# Side chains at the interface of a minibinder and a plant phosphatase

An arginine on a target loop sits among acidic side chains of the starting binder, a helical minibinder of 76 residues. The target is a protein-serine/threonine phosphatase from land plants (Embryophyta). All structures and binding effects described here are computed, and none has been measured.

Target sequence: MFGGGMGIYLCSPKTDKTSEDDENAELRYGLSAMQGWRDSMEDAHKAILNVDKNTSTSIFGIFDGHGGKLVAKFCAKHLHQEVLKSEAYAKGDLKASLEYSFLRMDEMMKGASGWKELQSLEETSSQLDKLGNGNSSSNAREDDESDYSYAVLTESNDSNLATKKHKYSDFQGPIYGSTAVVALIRGNKLFVANAGDSRCIMSRRGEAVNLSIDHKPNLEHERKRIESAGGFVHGGRVNGSLNLTRAIGDMEFKGRPDLPPDKQVVTCCPDVVEVDLGPGDEFIVLACDGIWDVMSSQAVVDFVKSRLPTTKTLSSLCEEILDYCLSPTTRQQEGCDNMSIIIVQPKQSGVAASSSTD

Starting binder: SIVDLNDPQIRALIRLLLRSEEAFDRFEDVLKRARRADPAAGRRAGERILEQLEAMGDDSARAEDIGVFLRHFLSQ

Predicted structure:
């Protein structure tokens, strides 16, 4: 059954990349994303320099969708806006603004307005697929064994939220979800908010420093919350299903109305870390688990450091990492996921020189 | 559709789930969406798949994982 060796993956990987570079006086960044062996792209990202006119604030996010792409797209569109709108942001409490924005994502996806916005994102995504899909049959899913198993699992059910029976004000939100890892930089302050198993790291004098911890069922704090809310962990999966413990969306795991959001089986509430950036802080990396399942935090730091002197753009370095991580076959799970990565490099000499002259 | 499979097709599906964690993840999503669309049909599909899994007698860790998922799914 070695048609099954390709299983639910494409016959060849989609290696075309979505890449972006930008810079301002204080930072430069590059990013790249690639679908790879999966039959869909459920990752989303956002990178914005100078998010408002009054501060030197930049925001970067990686959103790893599961069970669908719309929650990740919702986060990429709305999360940074909710940071900026928050009362905490206006008061300069950047940690609280990030905590608010994650909670706000779940709130916004419910009810009639949530339904409508998700419908709008699905319609836009469908139109872009038509425009970007040159009707190539070279990478089409192939039903080569007449086995309904592949067809059932890969069937494009029209899950258009707007065309189903779920156009109601009582819409409880999506049953699918997304991780979120978000970095916010203002001056020499870095805040990293994380819900899920995407990760943000930093290179400090060549050593990888994890700025987030992957939310997996084997973490004691996560397991205790899950069990206290009436859930269980089996085989590394929450309720036998989800292999991560925090996410935006996944509303079936948030169905205890007697519990606050941070006490649900799966919570969207992030961990937030604050770091002061100094001269030895070389760059920051955000990536989904498609990268971290293949490369350790230190391996990524080493890879980036070795190529920085000769790279012209950070996005080309990101593209090299994606190609390095991509599996040549589907025989193993590593290297077969969607992949997204952002590299952010502070321009420290200006900031450090300014500080030392005072 | 997952709700329309006959018994041999269900067994073939289970064999795929036993060898592919990605297929298992996709199966969970497909079955949950089927239940949201038609609760009675989704439940019947889950019941039939669990019956076939148990009848096949596979005692691997992956078979146990699939069984745990299905029993929880049906308890909801």
């Amino acid at each position: 059954m070695f048609g099954g060796g390709m299983g639910i993956y494409l016959c060849s990987p989609k290696t075309d990349k979505t890449s972006e570079d930008d810079e301002n006086a204080e930072l430069r960044y590059g990013l790249s994303a690639m679908q790879g062996w999966r039959d869909s792209m459920e990752d989303a990202h956002k990178a914005i320099l100078n998010v408002d006119k009054n501060t030197s604030t930049s925001i970067f996010g990686i959103f790893d969708g599961h069970g669908g792409k719309l929650v990740a797209k919702f986060c990429a569109k709305h999360l940074h806006q909710e940071v900026l709108k928050s009362e905490a942001y206006a008061k300069g409490d950047l940690k609280a603004s990030l905590e608010y924005s994650f909670l706000r994502m779940d709130e916004m996806m419910k009810g009639a307005s949530g339904w409508k916005e998700l419908q709008s994102l699905e319609e836009t995504s469908s139109q872009l697929d038509k425009l970007g899909n040159g009707n190539s049959s070279s990478n089409a899913r192939e039903d080569d064994e007449s086995d309904y198993s592949y067809a059932v699992l890969t069937e494009s059910n029209d899950s258009n939220l707007a065309t189903k029976k779920h156009k109601y004000s009582d819409f409880q939100g999506p049953i699918y979800g997304s991780t979120a890892v978000v970095a916010l930089i203002r001056g020499n302050k870095l805040f990293v908010a994380n819900a899920g198993d995407s990760r943000c790291i930093m290179s400090r004098r060549g050593e990888a420093v994890n700025l987030s911890i992957d939310h997996k069922p084997n973490l004691e704090h996560e397991r205790k919350r899950i069990e206290s809310a009436g859930g269980f962990v089996h085989g590394g999966r929450v309720n036998g299903s989800l292999n991560l413990t925090r996410a935006i969306g996944d509303m079936e795991f948030k169905g205890r109305p007697d519990l606050p959001p941070d006490k649900q089986v799966v919570t969207c509430c992030p961990d937030v870390v604050e770091v002061d950036l100094g001269p030895g802080d070389e760059f920051i990396v955000l990536a989904c688990d498609g990268i971290w399942d293949v490369m350790s935090s230190q391996a990524v730091v080493d890879f980036v450091k070795s190529r920085l002197p000769t790279t012209k753009t950070l996005s080309s370095l990101c593209e090299e990492i994606l190609d390095y991580c991509l599996s040549p076959t589907t025989r193993q799970q590593e290297g077969c996921d969607n992949m997204s990565i952002i590299i952010v490099q502070p321009k420290q000499s200006g900031v450090a020189a300014s500080s030392s002259t005072d | 559709s997952i709700v329309d499979l006959n018994d041999p097709q269900i067994r073939a599906l289970i064999r795929l789930l036993l060898r592919s964690e990605e297929a298992f993840d996709r199966f969970e999503d497909v079955l949950k969406r089927a239940r949201r669309a038609d609760p009675a049909a989704g439940r019947r599909a889950g019941e039939r798949i669990l019956e076939q899994l148990e009848a096949m007698g596979d005692d691997s860790a992956r078979a146990e994982d699939i069984g745990v998922f299905l029993r929880h799914f049906l308890s909801q």

That arginine is the target's Arg237, and it faces the binder's helix 2. Helix 1 lies against the target helix bearing Ser149 and Leu153, while helix 4 meets the target loop bearing Phe232 and His234. Every substitution is in the binder, and each variant is compared with the parent sequence, meaning the best design so far.

## Along helix 2

When Val30→Ala is applied, predicted binding stays about the same. Valine rests against the target's Leu153, whereas alanine makes no lasting contact, and the binder's Leu5 picks up target Tyr148. The valine contact seems dispensable, but the parent sequence is kept.

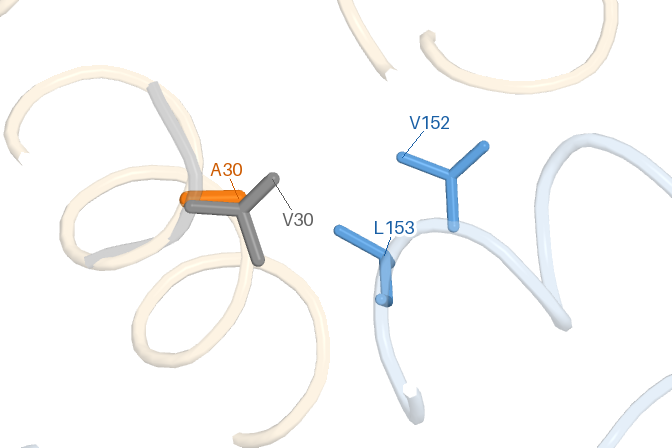
Val30→Ala, with the old side chain in gray, the new one in orange, and target residues Val152 and Leu153 in blue. These views use one predicted model apiece and draw its polar contacts as dashes; the discussion ignores those that don't recur across predictions.

Computationally, the binder carrying Glu22→Lys binds far less favorably than the parent sequence. Glutamate lies against the target's Ile8 and Tyr9 and forms a salt bridge with Arg38, though it is also near the like charge of Asp337. Lysine instead pairs with the target's Asp289, Asp293 and Asp337, and the binder sits differently. The new salt bridges may come at the cost of a better overall fit.

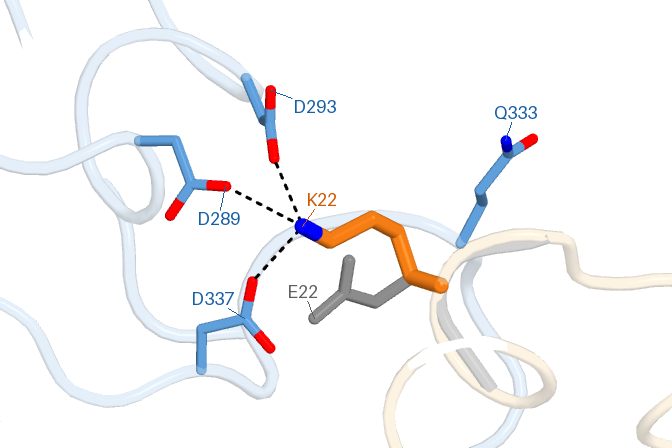
Glu22→Lys, with the old binder laid onto the new pose, near target Asp289, Asp293, Gln333 and Asp337.

Introducing Ala23→Pro lowers the predicted affinity. Alanine only grazes the target's Ile8 and Leu153, and proline grazes Leu153 alone. Elsewhere, the binder loses Leu13's backbone hydrogen bond and Leu16's packing with target Ser149, along with Glu22's packing against target Arg38. Proline lacks the amide hydrogen used in helical bonding, so it may distort helix 2 and displace its neighbors.

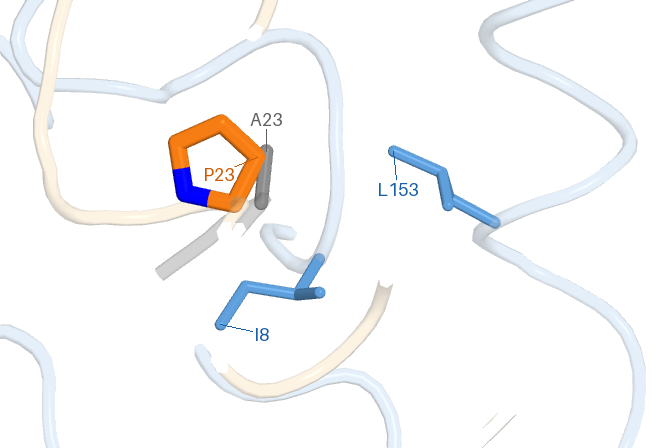
Ala23→Pro beside target Ile8 and Leu153.

Carrying Arg36→Tyr, the binder is predicted to bind better than the parent sequence. Arginine merely brushes the target's Phe171, Gly173 and Ile175, while tyrosine settles against Ala162. The binder's Leu5 also shifts from target Val152 to Tyr148. An aromatic ring probably suits this fairly nonpolar patch better than a flexible, charged chain. This variant becomes the parent sequence.

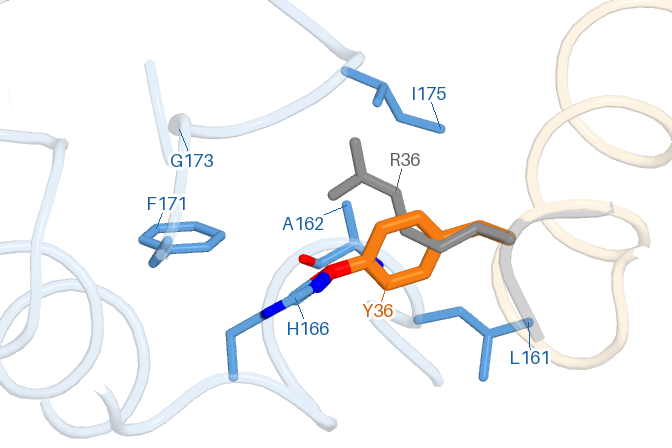
Arg36→Tyr among target residues including Ala162, Phe171, Gly173 and Ile175.

With Arg33→Tyr applied, binding is expected to persist essentially unchanged. A hydrogen bond to the backbone of target Gly67 gives way to packing against Asn157, Asn160, Ile175 and Tyr176. The exchange appears roughly even, and the binder keeps Arg33.

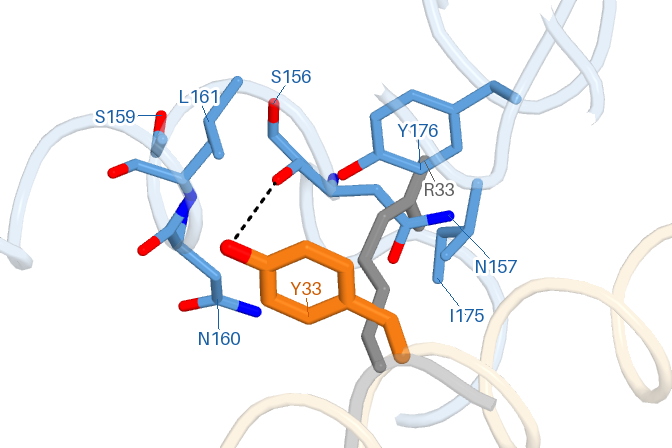
Arg33→Tyr among target residues including Asn157, Asn160, Ile175 and Tyr176.

## The flanking helices and the N-terminus

In the computed comparison, the Ala12→Ile variant binds much like the parent sequence. Alanine hardly reaches the target's Ser149, while the larger isoleucine lies against Glu145, Ser146 and Ser149. Other contacts come and go, including the loss of binder Leu16's packing on that serine, which may offset the added surface. Alanine stays.

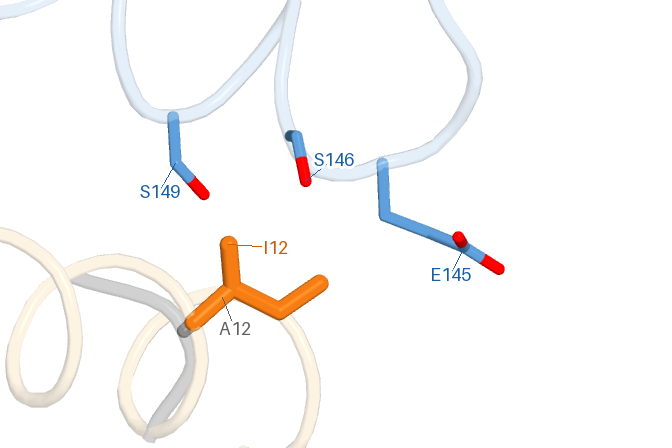
Ala12→Ile beside target Glu145, Ser146 and Ser149.

Introducing Pro8→Ala leaves the modelled affinity about where it was. Neither residue keeps in touch with the target from this spot in helix 1, which probably explains the indifference. The binder's Glu21 loses its hydrogen bond to target Gln333 at no evident cost, and proline is retained.

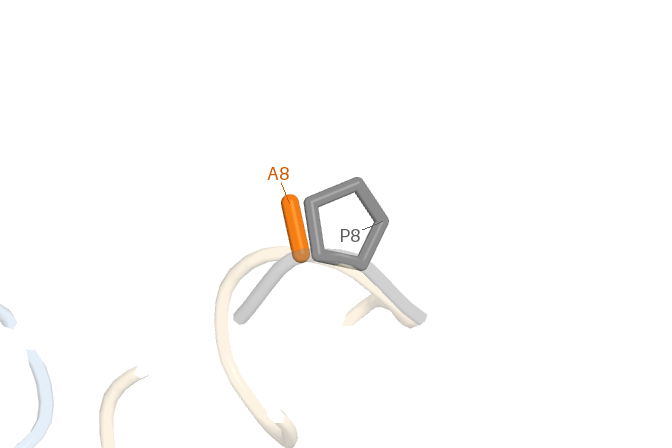
Pro8→Ala, with no target residue close enough to be drawn.

Carrying Val68→Lys, the binder is severely impaired in predicted binding. Both side chains reach from helix 4 to the target's Phe232 and His234, so the contacts alone do not explain the drop. One plausible cause is that lysine's charge must shed water against these rings without an acidic partner to compensate.

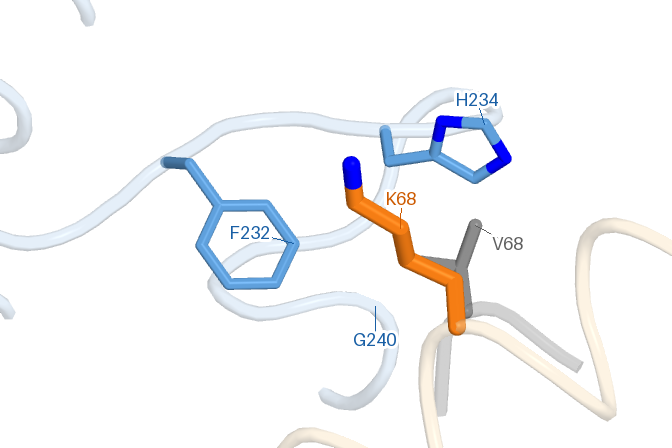
Val68→Lys beside target Phe232, His234 and Gly240.

When Ser1→His is applied, the computed hold on the target remains much the same. Either residue only skims the target's Val152 and Glu155 from the binder's N-terminal loop. Binder Leu5 and Tyr36 gain contacts with target Val152 and Thr163, respectively, without clear benefit, so serine remains.

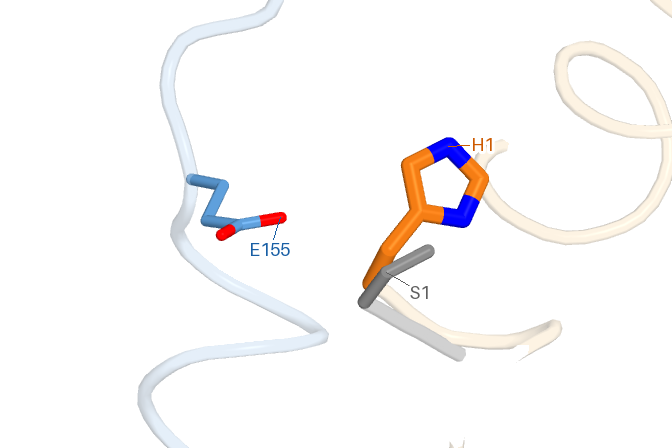
Ser1→His near target Glu155.

## Facing the target's Ser241

Computationally, the Lys32→Glu variant compares very unfavorably with the parent sequence. Lysine, on helix 2, donates a hydrogen bond to the target's Ser241 and forms a salt bridge with Glu252. With glutamate, the binder cannot be placed reliably, so its contacts are unknown. Replacing an attractive charge pair with a repulsive one is a likely cause.

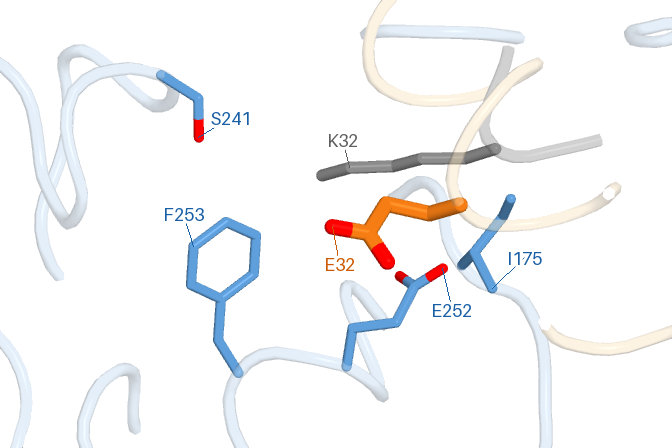
Lys32→Glu with target Ile175, Ser241, Glu252 and Phe253.

Introducing Glu28→Ile raises the binder's predicted affinity. Glutamate, a turn before binder Lys32, pairs with the target's Arg237 and both hydrogen-bonds to and presses against Ser241. Isoleucine keeps only the packing on that serine. Elsewhere, binder Arg15 gains a salt bridge to target Glu145, and binder Glu21 loses its hydrogen bond to target Gln333.

Why might giving up a salt bridge help? The binder's Glu21 and Asp25 already engage the same arginine, so another acid may add charge crowding, while isoleucine is easier to bury. This variant, which also carries Tyr36, becomes the parent sequence.

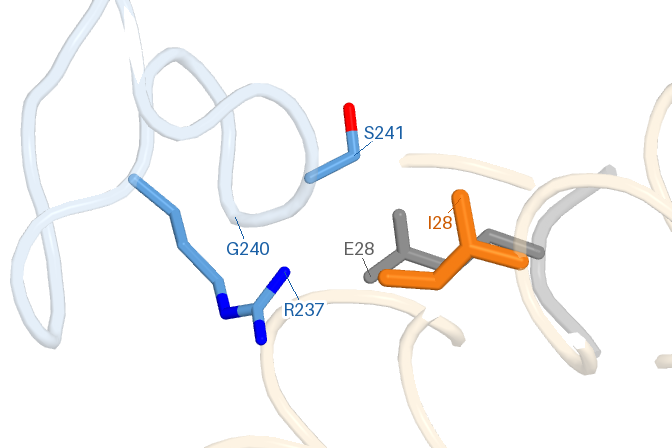
Glu28→Ile beside target Arg237, Gly240 and Ser241.

## Around the target's Ser149, Leu153 and Tyr9

With Ala12→Thr applied, binding is expected to hold steady. In the current parent sequence, alanine touches the target's Glu145, whereas threonine only brushes Asp147 and Ser149. The salt bridge from binder Arg15 also disappears, which suggests it contributes little. Neither isoleucine nor threonine has improved on alanine, which stays.

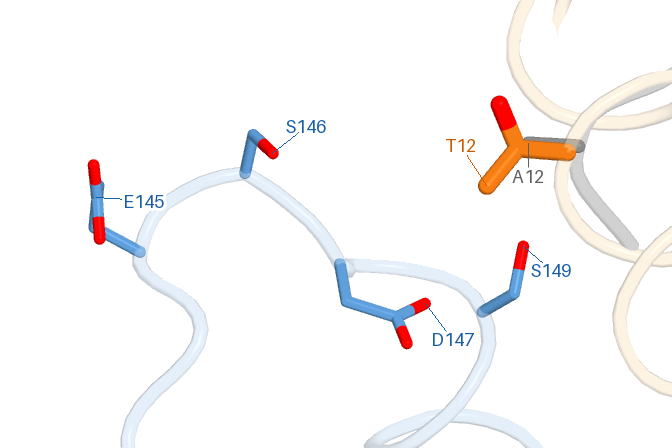
Ala12→Thr near target Glu145, Ser146, Asp147 and Ser149.

By computation, the binder carrying Leu16→Phe binds comparably to the parent sequence. Leucine, on helix 1, lies against the target's Ser149 and Tyr150. Phenylalanine keeps the serine and trades the tyrosine for target Gly7, Ile8 and Leu153, while binder Leu13 stops packing against that serine. The ring seems to redistribute packing without improving it, and is not adopted.

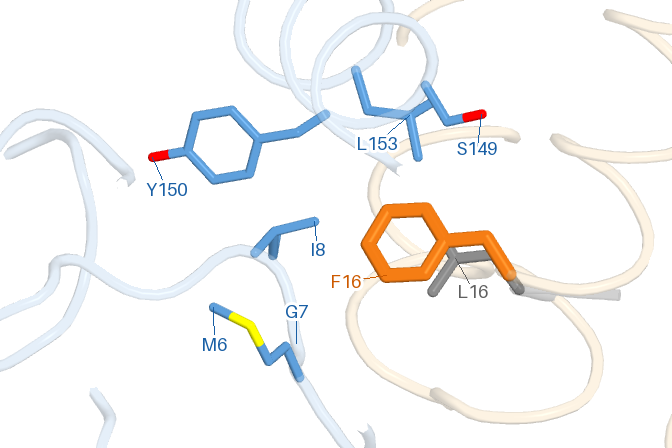
Leu16→Phe among target residues including Gly7, Ile8, Ser149, Tyr150 and Leu153.

Introducing Glu22→Asp has little effect on predicted affinity. The shorter acid touches and hydrogen-bonds to the target's Tyr9, but gives up Ile8 and the salt bridge with Arg38. That bridge therefore looks replaceable, and lysine's poor showing here more likely reflects the reversed charge and altered pose. Glutamate is kept.

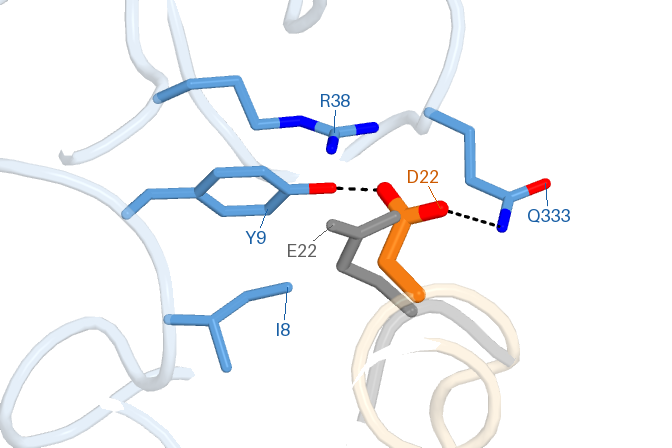
Glu22→Asp near target Ile8, Tyr9, Arg38 and Gln333.

Carrying Phe27→Trp, the binder is essentially unchanged in modelled binding. Phenylalanine on helix 2 scarcely reaches the target's Leu153, while tryptophan rests against it. Several binder side chains already cover that leucine, perhaps leaving little to gain, and the parent sequence stands.

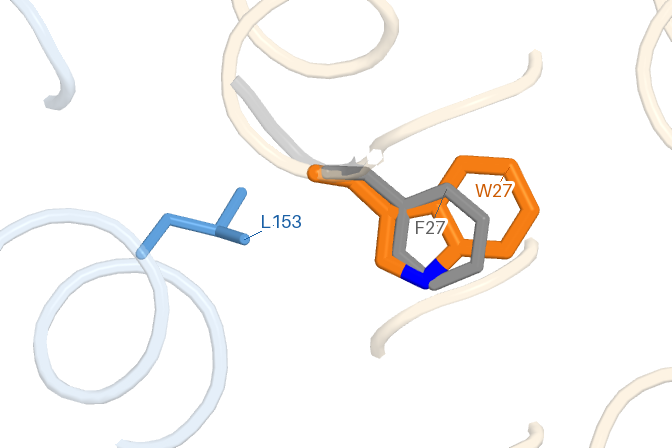
Phe27→Trp beside target Leu153.

When Val30→Ala is applied to the parent sequence containing Ile28 and Tyr36, predicted binding again stays level. Packing against target Leu153 dwindles to a light touch on Val152 and Leu153. Binder Arg26 gains contact with target Ile8, while binder Arg33 loses its hydrogen bond to target Gly67. Valine is retained, though it appears dispensable in both backgrounds.

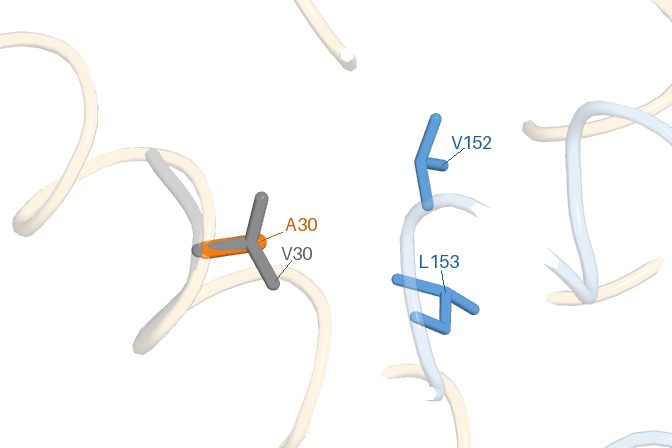
Val30→Ala beside target Val152 and Leu153.

## The interface as a whole

The best design combines Arg36→Tyr with Glu28→Ile. It is predicted to bind far better than the starting binder, and its interface is modelled with confidence.

Final binder: SIVDLNDPQIRALIRLLLRSEEAFDRFIDVLKRARYADPAAGRRAGERILEQLEAMGDDSARAEDIGVFLRHFLSQ

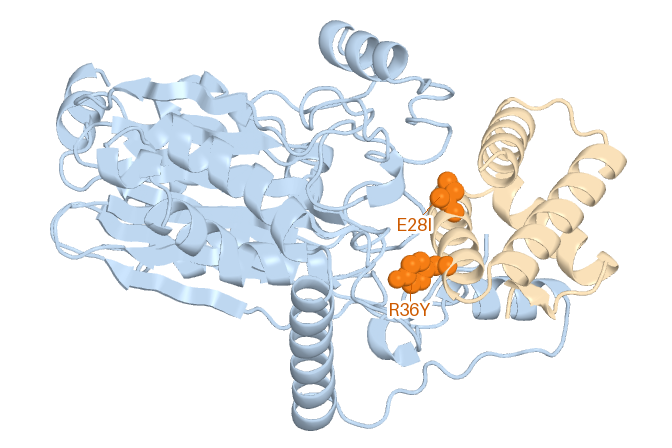
The final complex, with the target in pale blue, the binder in pale orange, and the substituted binder side chains Ile28 and Tyr36 as orange spheres.

The predictions favor a binder centered on helix 2, with a positive side chain at position 32 facing target Glu252 and an acid of either length at 22 near target Tyr9. They prefer nonpolar isoleucine at 28 against target Ser241, and tyrosine at 36, which in the final model lies against target Asn160, Lys164 and Ile175. On helix 4, a compact nonpolar residue at 68 suits target Phe232 and His234. Binder Glu21 and Asp25 pair with target Arg237, and binder Arg26 with target Asp39, although no variant tests these positions.

Binder positions 1, 8, 12, 16, 27, 30 and 33 tolerate the substitutions tried, but added bulk among them brings no clear predicted gain. The predictions argue against reversing the charge at 22 or 32, placing lysine at 68, or putting proline into helix 2 at 23.